# Side-chain changes in a minibinder against a bacterial DUF1203 protein

Target, a bacterial DUF1203 domain-containing protein: MKNDFLILPLDGNLFAEEHQATLMAAGARWVEVDSRPAFPCRVTLEEAKVGERVLLLTFCHHETESPYKATGPIFVREQAKTVTLSVNEVPPVLRHRLLSLRGYAANGEMLDADVTEGADVQSVIDCLFDNAAIEYIHIHNAKQGCFSCKVVRA

Starting binder, 66 residues: MPDFDDLTDEELEAFRALAYAAVFEGKGSKYYKEYKEKYGAYQKEAKNLAEALLAVDKEIERRAKQ

The predicted pose of the binder on its target:
């Protein structure tokens, strides 16, 4: 692997208790987890467990002036603390899914993209980052289309 | 590794929050501009912004164990 990377969740501070009234006023809602793993958290990068509740909200995961500005639904576990990943570490939640990877220039224009089984995601990230113009990568769940996490060069 | 000895625990948490936003939102963001103004010296000690963020997280963990 030629290109070291760091996978970044959304920061848990965005969803802290002090912001929740504002988020609820904007349409966020609690959802009780009542079935097996279908609620991946974008802050901890883990599946929520049955009996927990998660916050469901529309989130602008790609805030850019380019046409690739994007929003979509995300789940965040109650009181989620931002996971700290090591260089080149892939969280287990990604390895079991079909993933869409979208490579962006610094100006937010999409330069390349690929779809991969999560087990192969490290090699696809490395391949995308062979293009020096790609500044960051967004990983989406390929089936549902929702944003999962960001990848930066390390 | 950057030297954080002159920062209080509170200042280090503020540093971490801004660094995370700068890494996540990217070089064109207001967070990156503010990060450079406030903490650019610490960036010079790291090879890139991701390394600086990891170093801050490591220092926060180190202080929590004291």
């Amino acid at each position: 692997m030629k290109n070291d990377f760091l996978i970044l969740p959304l920061d848990g501070n965005l969803f802290a208790e002090e912001h929740q009234a504002t988020l609820m006023a904007a349409g966020a809602r609690w959802v009780e987890v009542d079935s097996r793993p279908a609620f991946p958290c974008r802050v901890t990068l883990e599946e929520a467990k049955v009996g927990e509740r998660v916050l469901l909200l529309t989130f602008c995961h790609h805030e850019t002036e380019s046409p690739y500005k994007a929003t979509g639904p995300i789940f965040v576990r109650e009181q989620a603390k931002t996971v700290t990943l090591s260089v080149n570490e892939v969280p287990p939640v990604l390895r079991h899914r079909l993933l869409s990877l979208r490579g962006y220039a610094a100006n937010g224009e999409m330069l390349d993209a690929d779809v991969t089984e999560g087990a192969d995601v490290q090699s696809v990230i490395d391949c995308l980052f062979d293009n020096a113009a790609i500044e960051y990568i967004h990983i989406h769940n390929a089936k549902q289309g929702c944003f999962s996490c960001k990848v930066v060069r390390a | 590794m950057p030297d954080f000895d002159d920062l209080t625990d509170e200042e280090l948490e503020a540093f971490r929050a801004l660094a995370y936003a700068a890494v996540f939102e990217g070089k064109g963001s207001k967070y990156y501009k503010e990060y450079k103004e406030k903490y650019g010296a610490y960036q010079k000690e790291a090879k890139n912004l991701a390394e600086a963020l990891l170093a801050v997280d490591k220092e926060i963990e180190r202080r929590a164990k004291q």

The site centered on the target's strand residues L8, K150 and V152 and the neighboring loop from P9 to D11. Binder helix 1 met this surface through Y20, V23 and F24. Binder N48, in a loop, and A50, in helix 3, met target A154, while D57 lay against target T84.

All structures and binding effects described here were predicted by computation, and none was measured in an experiment. Each candidate was built from the baseline, the best design up to that point, and compared with it.

## Helix 1 and the surface around target L8

The candidate F24K was predicted to bind more weakly than the starting design. Binder F24 had rested on target L8, L10 and K150, with a backbone hydrogen bond to K150. Lysine could not be placed reliably; it may have been unwelcome as a positive charge beside two leucines and another lysine.

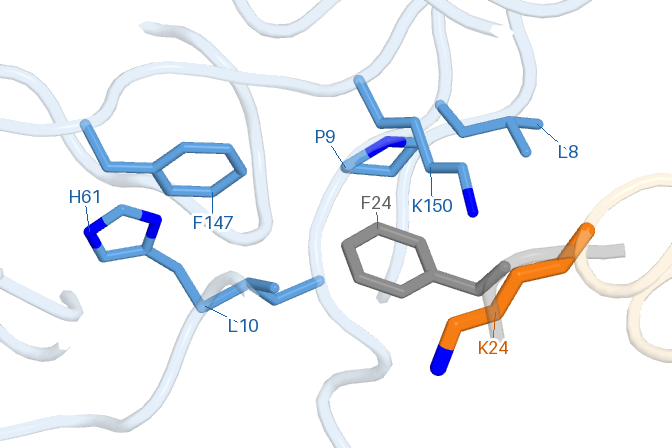
F24K near target L8, L10 and K150, with the old side chain in gray, the new one in orange and target residues in blue. Here and below, any dashes link polar atoms that lie close in one sampled model; the description keeps to bonds found in a majority of the models.

R16K/K47M also scored below the baseline. Binder R16, in helix 1, had only grazed target D11 and T82, and K47, in the loop, had no consistent partner. Such marginal contacts did not explain the result, and the candidate's position on the target was uncertain.

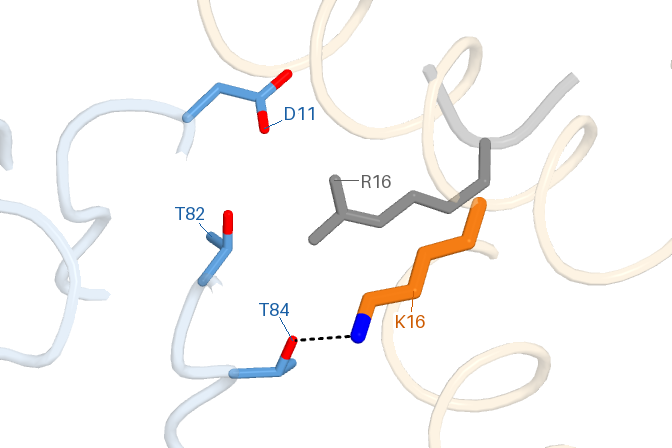
R16K beside target D11, T82 and T84.

F24Q/K27R was predicted to destabilize the complex. It exchanged the ring lying on target L8 and L10 for a polar amide and altered a binder loop residue that had brushed target E135. With two changes and no dependable model of the complex, neither could be singled out.

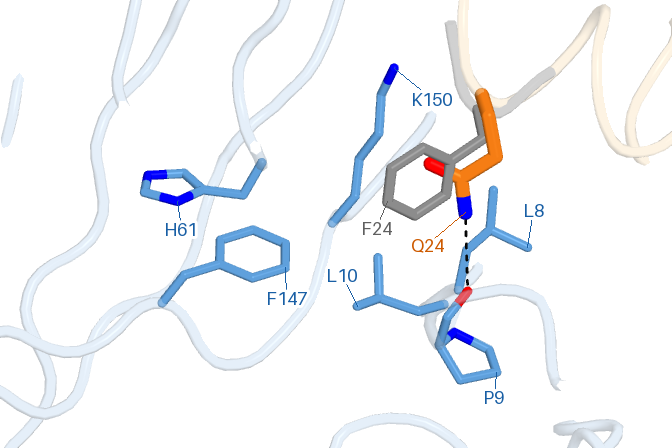
F24Q near target L8, L10 and K150.

With V23W, binding was predicted to be weaker, and no clear binding arrangement emerged. The binder's compact valine had fitted against target L8 and V152, so tryptophan's double ring was probably too bulky for that space. The starting design remained the baseline.

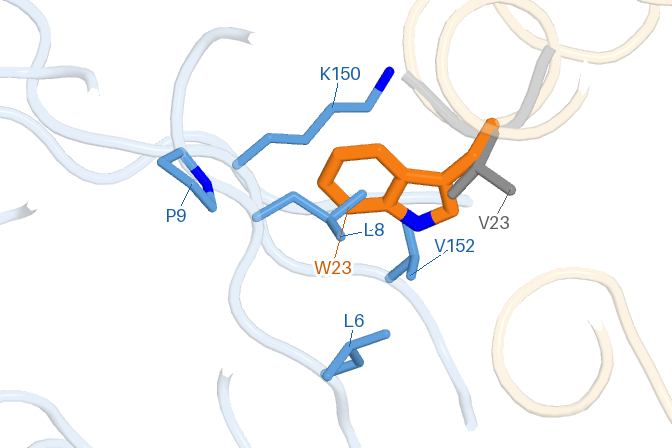
V23W, laid onto the earlier design's pose, near target L6, L8 and V152.

## The loops around target D11 and T84

D57Q was predicted to bind far more tightly and became the baseline. In helix 3, glutamine lay against target T84 just as aspartate had, while binder Y20 stopped packing against target P9. These contacts did not account for so large a gain, although a longer, uncharged side chain may have suited the edge of the interface better.

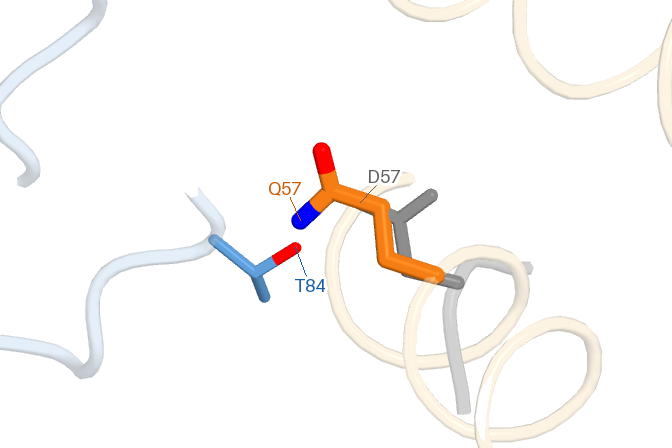
D57Q beside target T84.

R16D/K47P scored far below this baseline and gave no trustworthy pose. Binder R16 had by now formed a salt bridge with target D11, so aspartate plausibly replaced attraction with repulsion. K47 still lacked a partner, but proline restricts the backbone and could have disturbed the binder's loop.

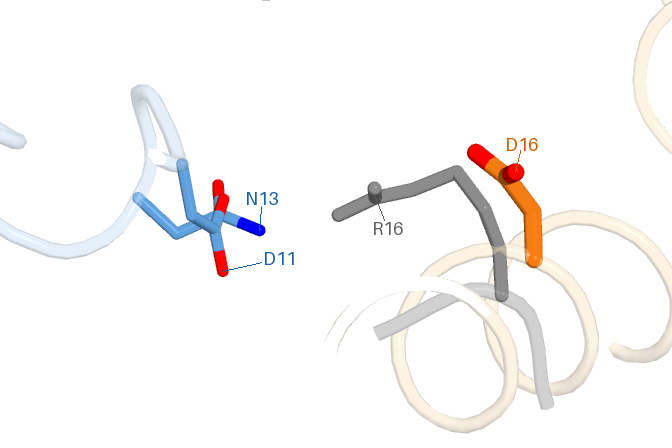
R16D near target D11 and N13.

For Y20K/A50L, the prediction was much weaker binding. Binder Y20 had covered target L8, D11 and T82 and hydrogen-bonded to the backbone of P9, while A50 lightly touched target L6, R153 and A154. Losing the flat ring or crowding the alanine's space could have been responsible, but the pose was too uncertain to tell.

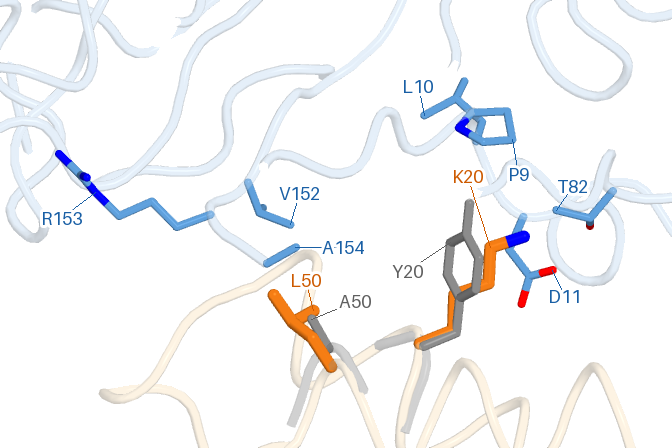
Y20K and A50L, laid onto the earlier design's pose, near target P9, D11, R153 and A154.

Y20W/Q57T was predicted to destabilize the complex greatly, again without a reliable pose. It put a wider ring at the binder position facing target P9 and shortened the glutamine resting on target T84. Both positions had been in contact, so either change could have mattered.

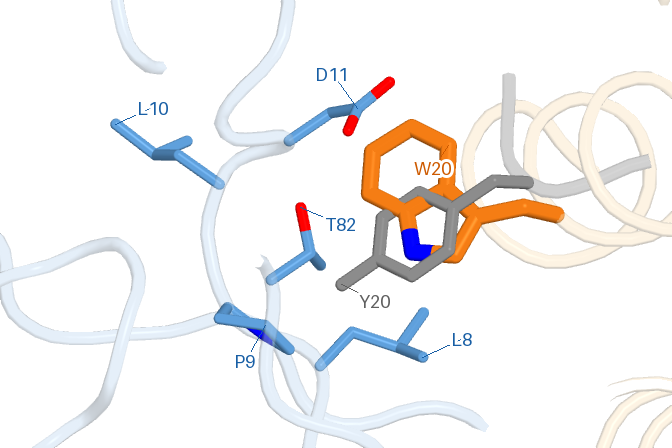
Y20W near target L8, P9, D11 and T82.

## The face of helix 1, from position 20 to 25

Y20H/E25Y scored above the baseline and replaced it. Binder H20 kept the hydrogen bond to the target's P9 backbone and packed against P9 and D11. Where E25 had skimmed target K150, Y25 also reached L14 and F59, though only lightly, and binder F24 gained contact with target F147. The smaller ring may have let the helix settle differently, but the two changes were not separated.

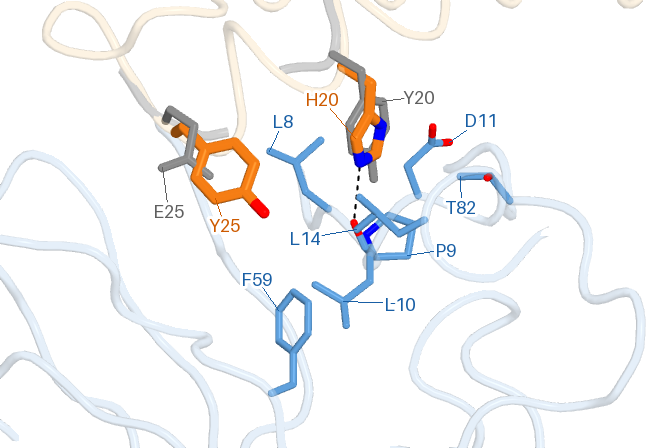
Y20H and E25Y near target P9, D11, L14 and F59.

H20N/L54R was predicted to bind far more weakly, and its placement was unresolved. Asparagine can form hydrogen bonds but lacks the ring that binder H20 had laid against target P9 and D11. In helix 3, arginine put a charge where L54 had made a hydrophobic contact with target L6. Either was a plausible cost.

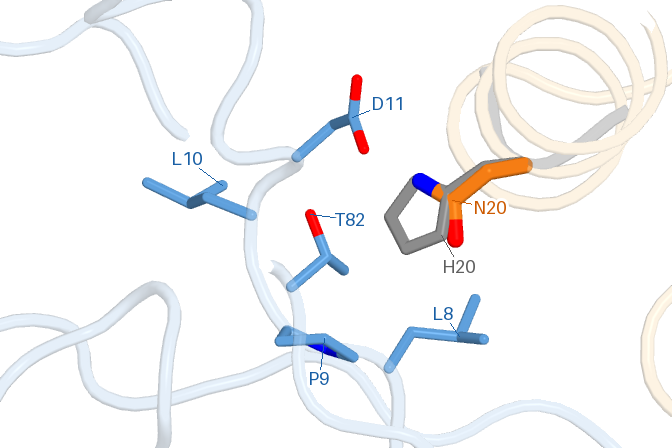
H20N near target L8, P9 and D11.

A21L/F24Q was predicted to stabilize the complex, and both changes were carried forward. Binder L21 reached target L14, where alanine had made no lasting contact. Q24 gave up the ring's packing on target L8, F147 and K150 but retained L10 and its own backbone hydrogen bond to K150. New hydrogen bonds joined the backbone of binder V23 to target K150, and binder K47 to the backbone of target A154.

F24Q had earlier appeared in a candidate that scored below its baseline. The new leucine contact may have compensated for the missing ring, although the rest of the binder also differed.

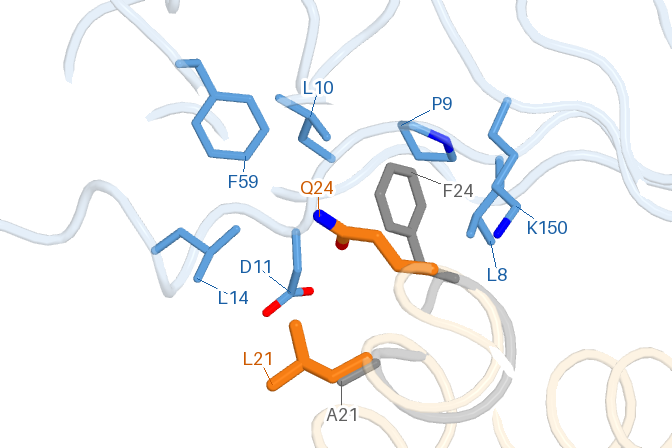
F24Q and A21L near target L10, L14 and K150.

H20Y/N48Q scored far below the new baseline, with no dependable pose. Binder H20 had been packing against target L8, P9 and D11, while N48 only grazed target R153 and A154. Tyrosine had been accommodated in earlier designs, so it may have fitted the revised helix less well, or the longer loop residue may have interfered.

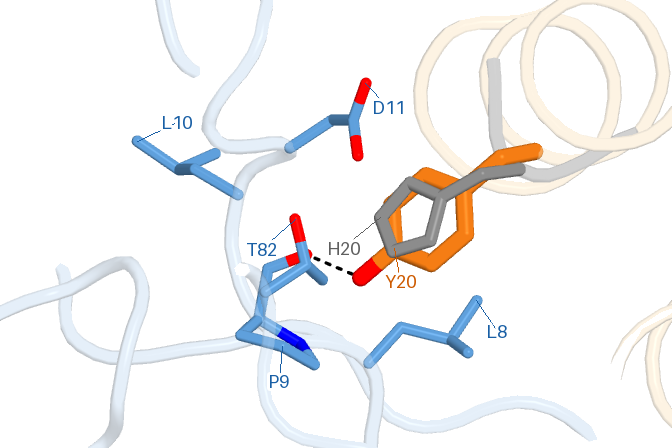
H20Y near target L8, P9 and D11.

## The helices and loop between target L6, D11 and A154

L53I was predicted to bind much more weakly. This helix 3 residue went from lightly touching target L6 and L8 to lightly touching L8 and T84. Binder Q24 gained a hydrogen bond to the backbone of target H61, and A50 settled on target L6 and A154. However, binder R16 lost its salt bridge, and H20 lost both its contact with target L8 and its hydrogen bond to P9. Isoleucine branches closer to the backbone than leucine, which may have shifted the helices.

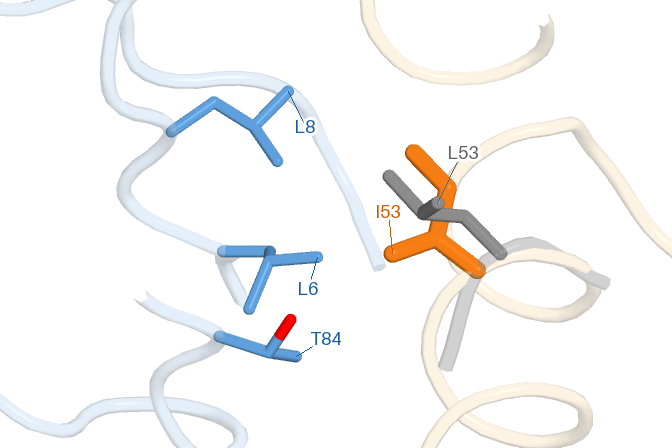
L53I near target L6, L8 and T84.

A large destabilization was predicted for L21I/Q24N. Binder I21 no longer held target L14, and N24 packed against target L8 instead of L10, while keeping its backbone bond to K150. Binder V23 lost its own bond to K150 and L54 left target L6, although A50 gained target A154. Both replacements carry their bulk nearer the backbone, suggesting that reach mattered.

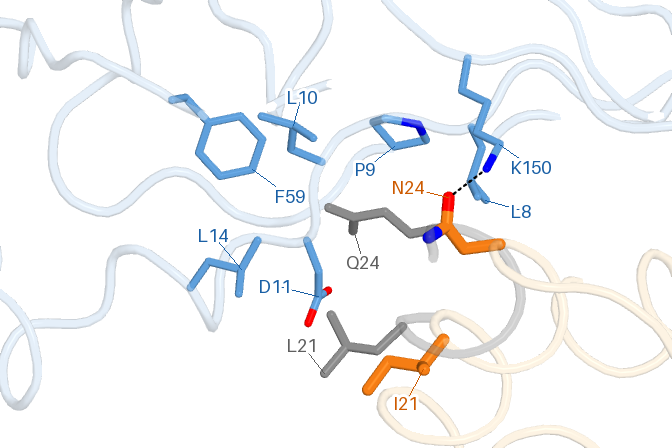
Q24N and L21I near target L8, L10, L14 and K150.

R16K/N48I scored far below the baseline and could not be positioned with confidence. Lysine kept the charge of binder R16, but not the guanidinium group that can make paired hydrogen bonds to target D11. Isoleucine also removed a polar group near target R153 and A154, so the cause remained ambiguous.

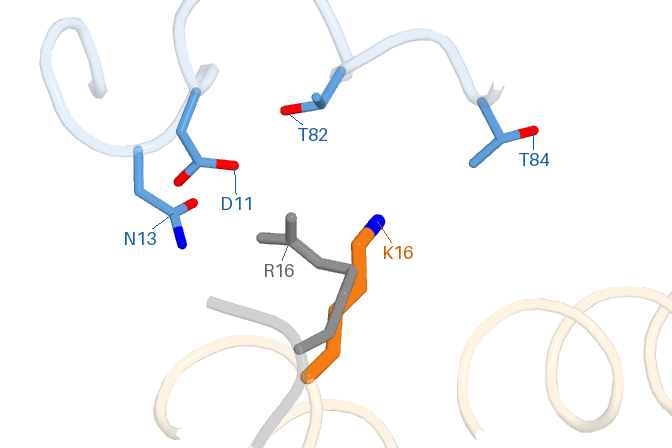
R16K, laid onto the earlier design's pose, near target D11 and N13.

H20W on its own was predicted to bind far more weakly. Tryptophan kept the hydrogen bond to target P9 and the contacts with L8 and D11, and traded packing on P9 for L10 and L14. Binder E13 gained a hydrogen bond to target N13. Yet binder V23 lost its bond to target K150, and L54 lost target L6, suggesting that the large ring displaced other parts of the interface.

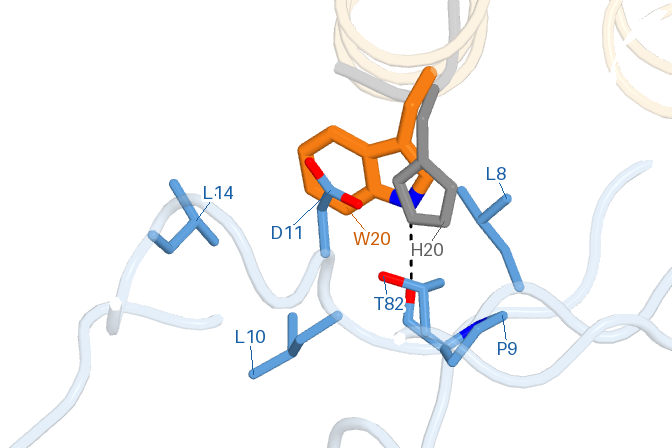
H20W near target L8, L10, D11 and L14.

With R16Y, the binder scored below the baseline. The salt bridge to target D11 gave way to a faint contact with target T84. Binder L21 gained packing on target D11 and A50 on target A154, but these apparently did not make up for the lost charge pair.

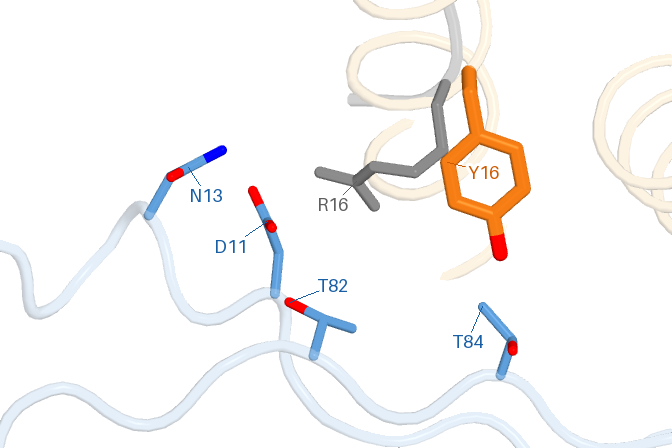
R16Y near target D11 and T84.

E51R was predicted to bind more tightly and became the baseline. The glutamate in helix 3 had no stable partner, whereas arginine formed a salt bridge with target D4 and lay against A154. Binder N48 and A50 also closed onto A154. Reversing the charge probably turned a mismatch near the target's aspartate into an attraction.

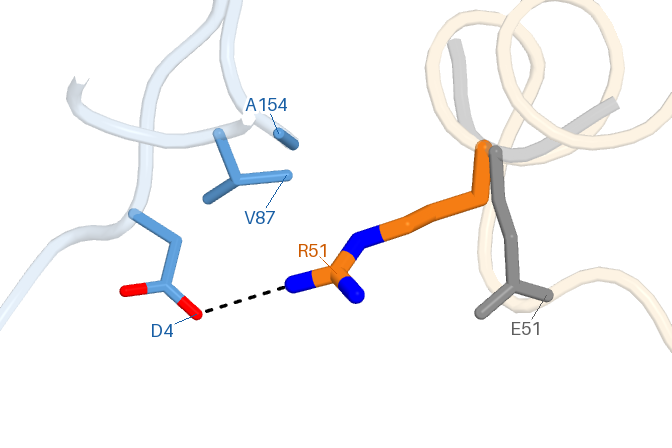
E51R near target D4, V87 and A154.

A17I was predicted to destabilize the complex greatly and was not kept. In helix 1, alanine had just brushed target D11 and N13, while isoleucine packed against N13. Binder Q24 gained packing on target K150, and Y25 moved from target E63 to F59. Meanwhile, binder H20 lost target L8 and K47 lost its hydrogen bond to target A154, as though the added bulk had tilted the binder.

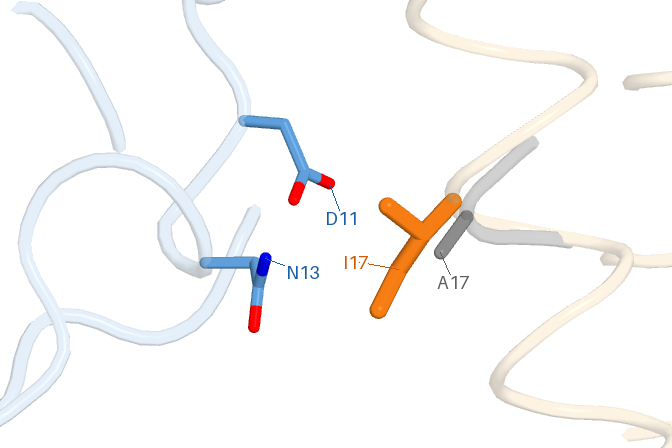
A17I beside target D11 and N13.

## The whole interface

The best design carried Y20H/A21L/F24Q/E25Y/E51R/D57Q. It scored far above the starting design, and its interface was predicted with confidence.

Final binder: MPDFDDLTDEELEAFRALAHLAVQYGKGSKYYKEYKEKYGAYQKEAKNLARALLAVQKEIERRAKQ

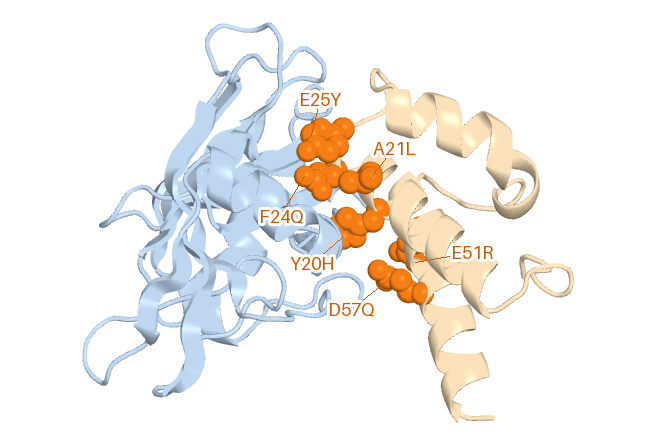
The final complex, with the target in pale blue, the binder in pale orange and side chains that differ from the start as orange spheres.

On helix 1, the predictions favored arginine at binder position 16 to pair with target D11, a compact hydrogen-bonding histidine at 20 against target L8, P9 and D11, and a small hydrophobic valine at 23 against target L8 and V152. The backbone at binder positions 23 and 24 hydrogen-bonded to target K150. L21, Q24 and Y25 were favored only as parts of paired changes; Y25 ended up against target E63, while L21's contact with target L14 was not evident in the final model.

On the other side, the predictions favored arginine at binder position 51 facing target D4 and neutral glutamine at 57 against target T84. Binder K47, N48 and A50 gathered around target A154, with A50 and hydrophobic L54 covering target L6.

The clearest changes to avoid were extra bulk at binder positions 17, 20 and 23, tyrosine in place of R16, lysine at 24 and isoleucine in place of L53. Several of these added contacts but still weakened predicted binding, so the predictions favored side chains that fitted their own space while leaving the existing salt bridges and backbone hydrogen bonds intact.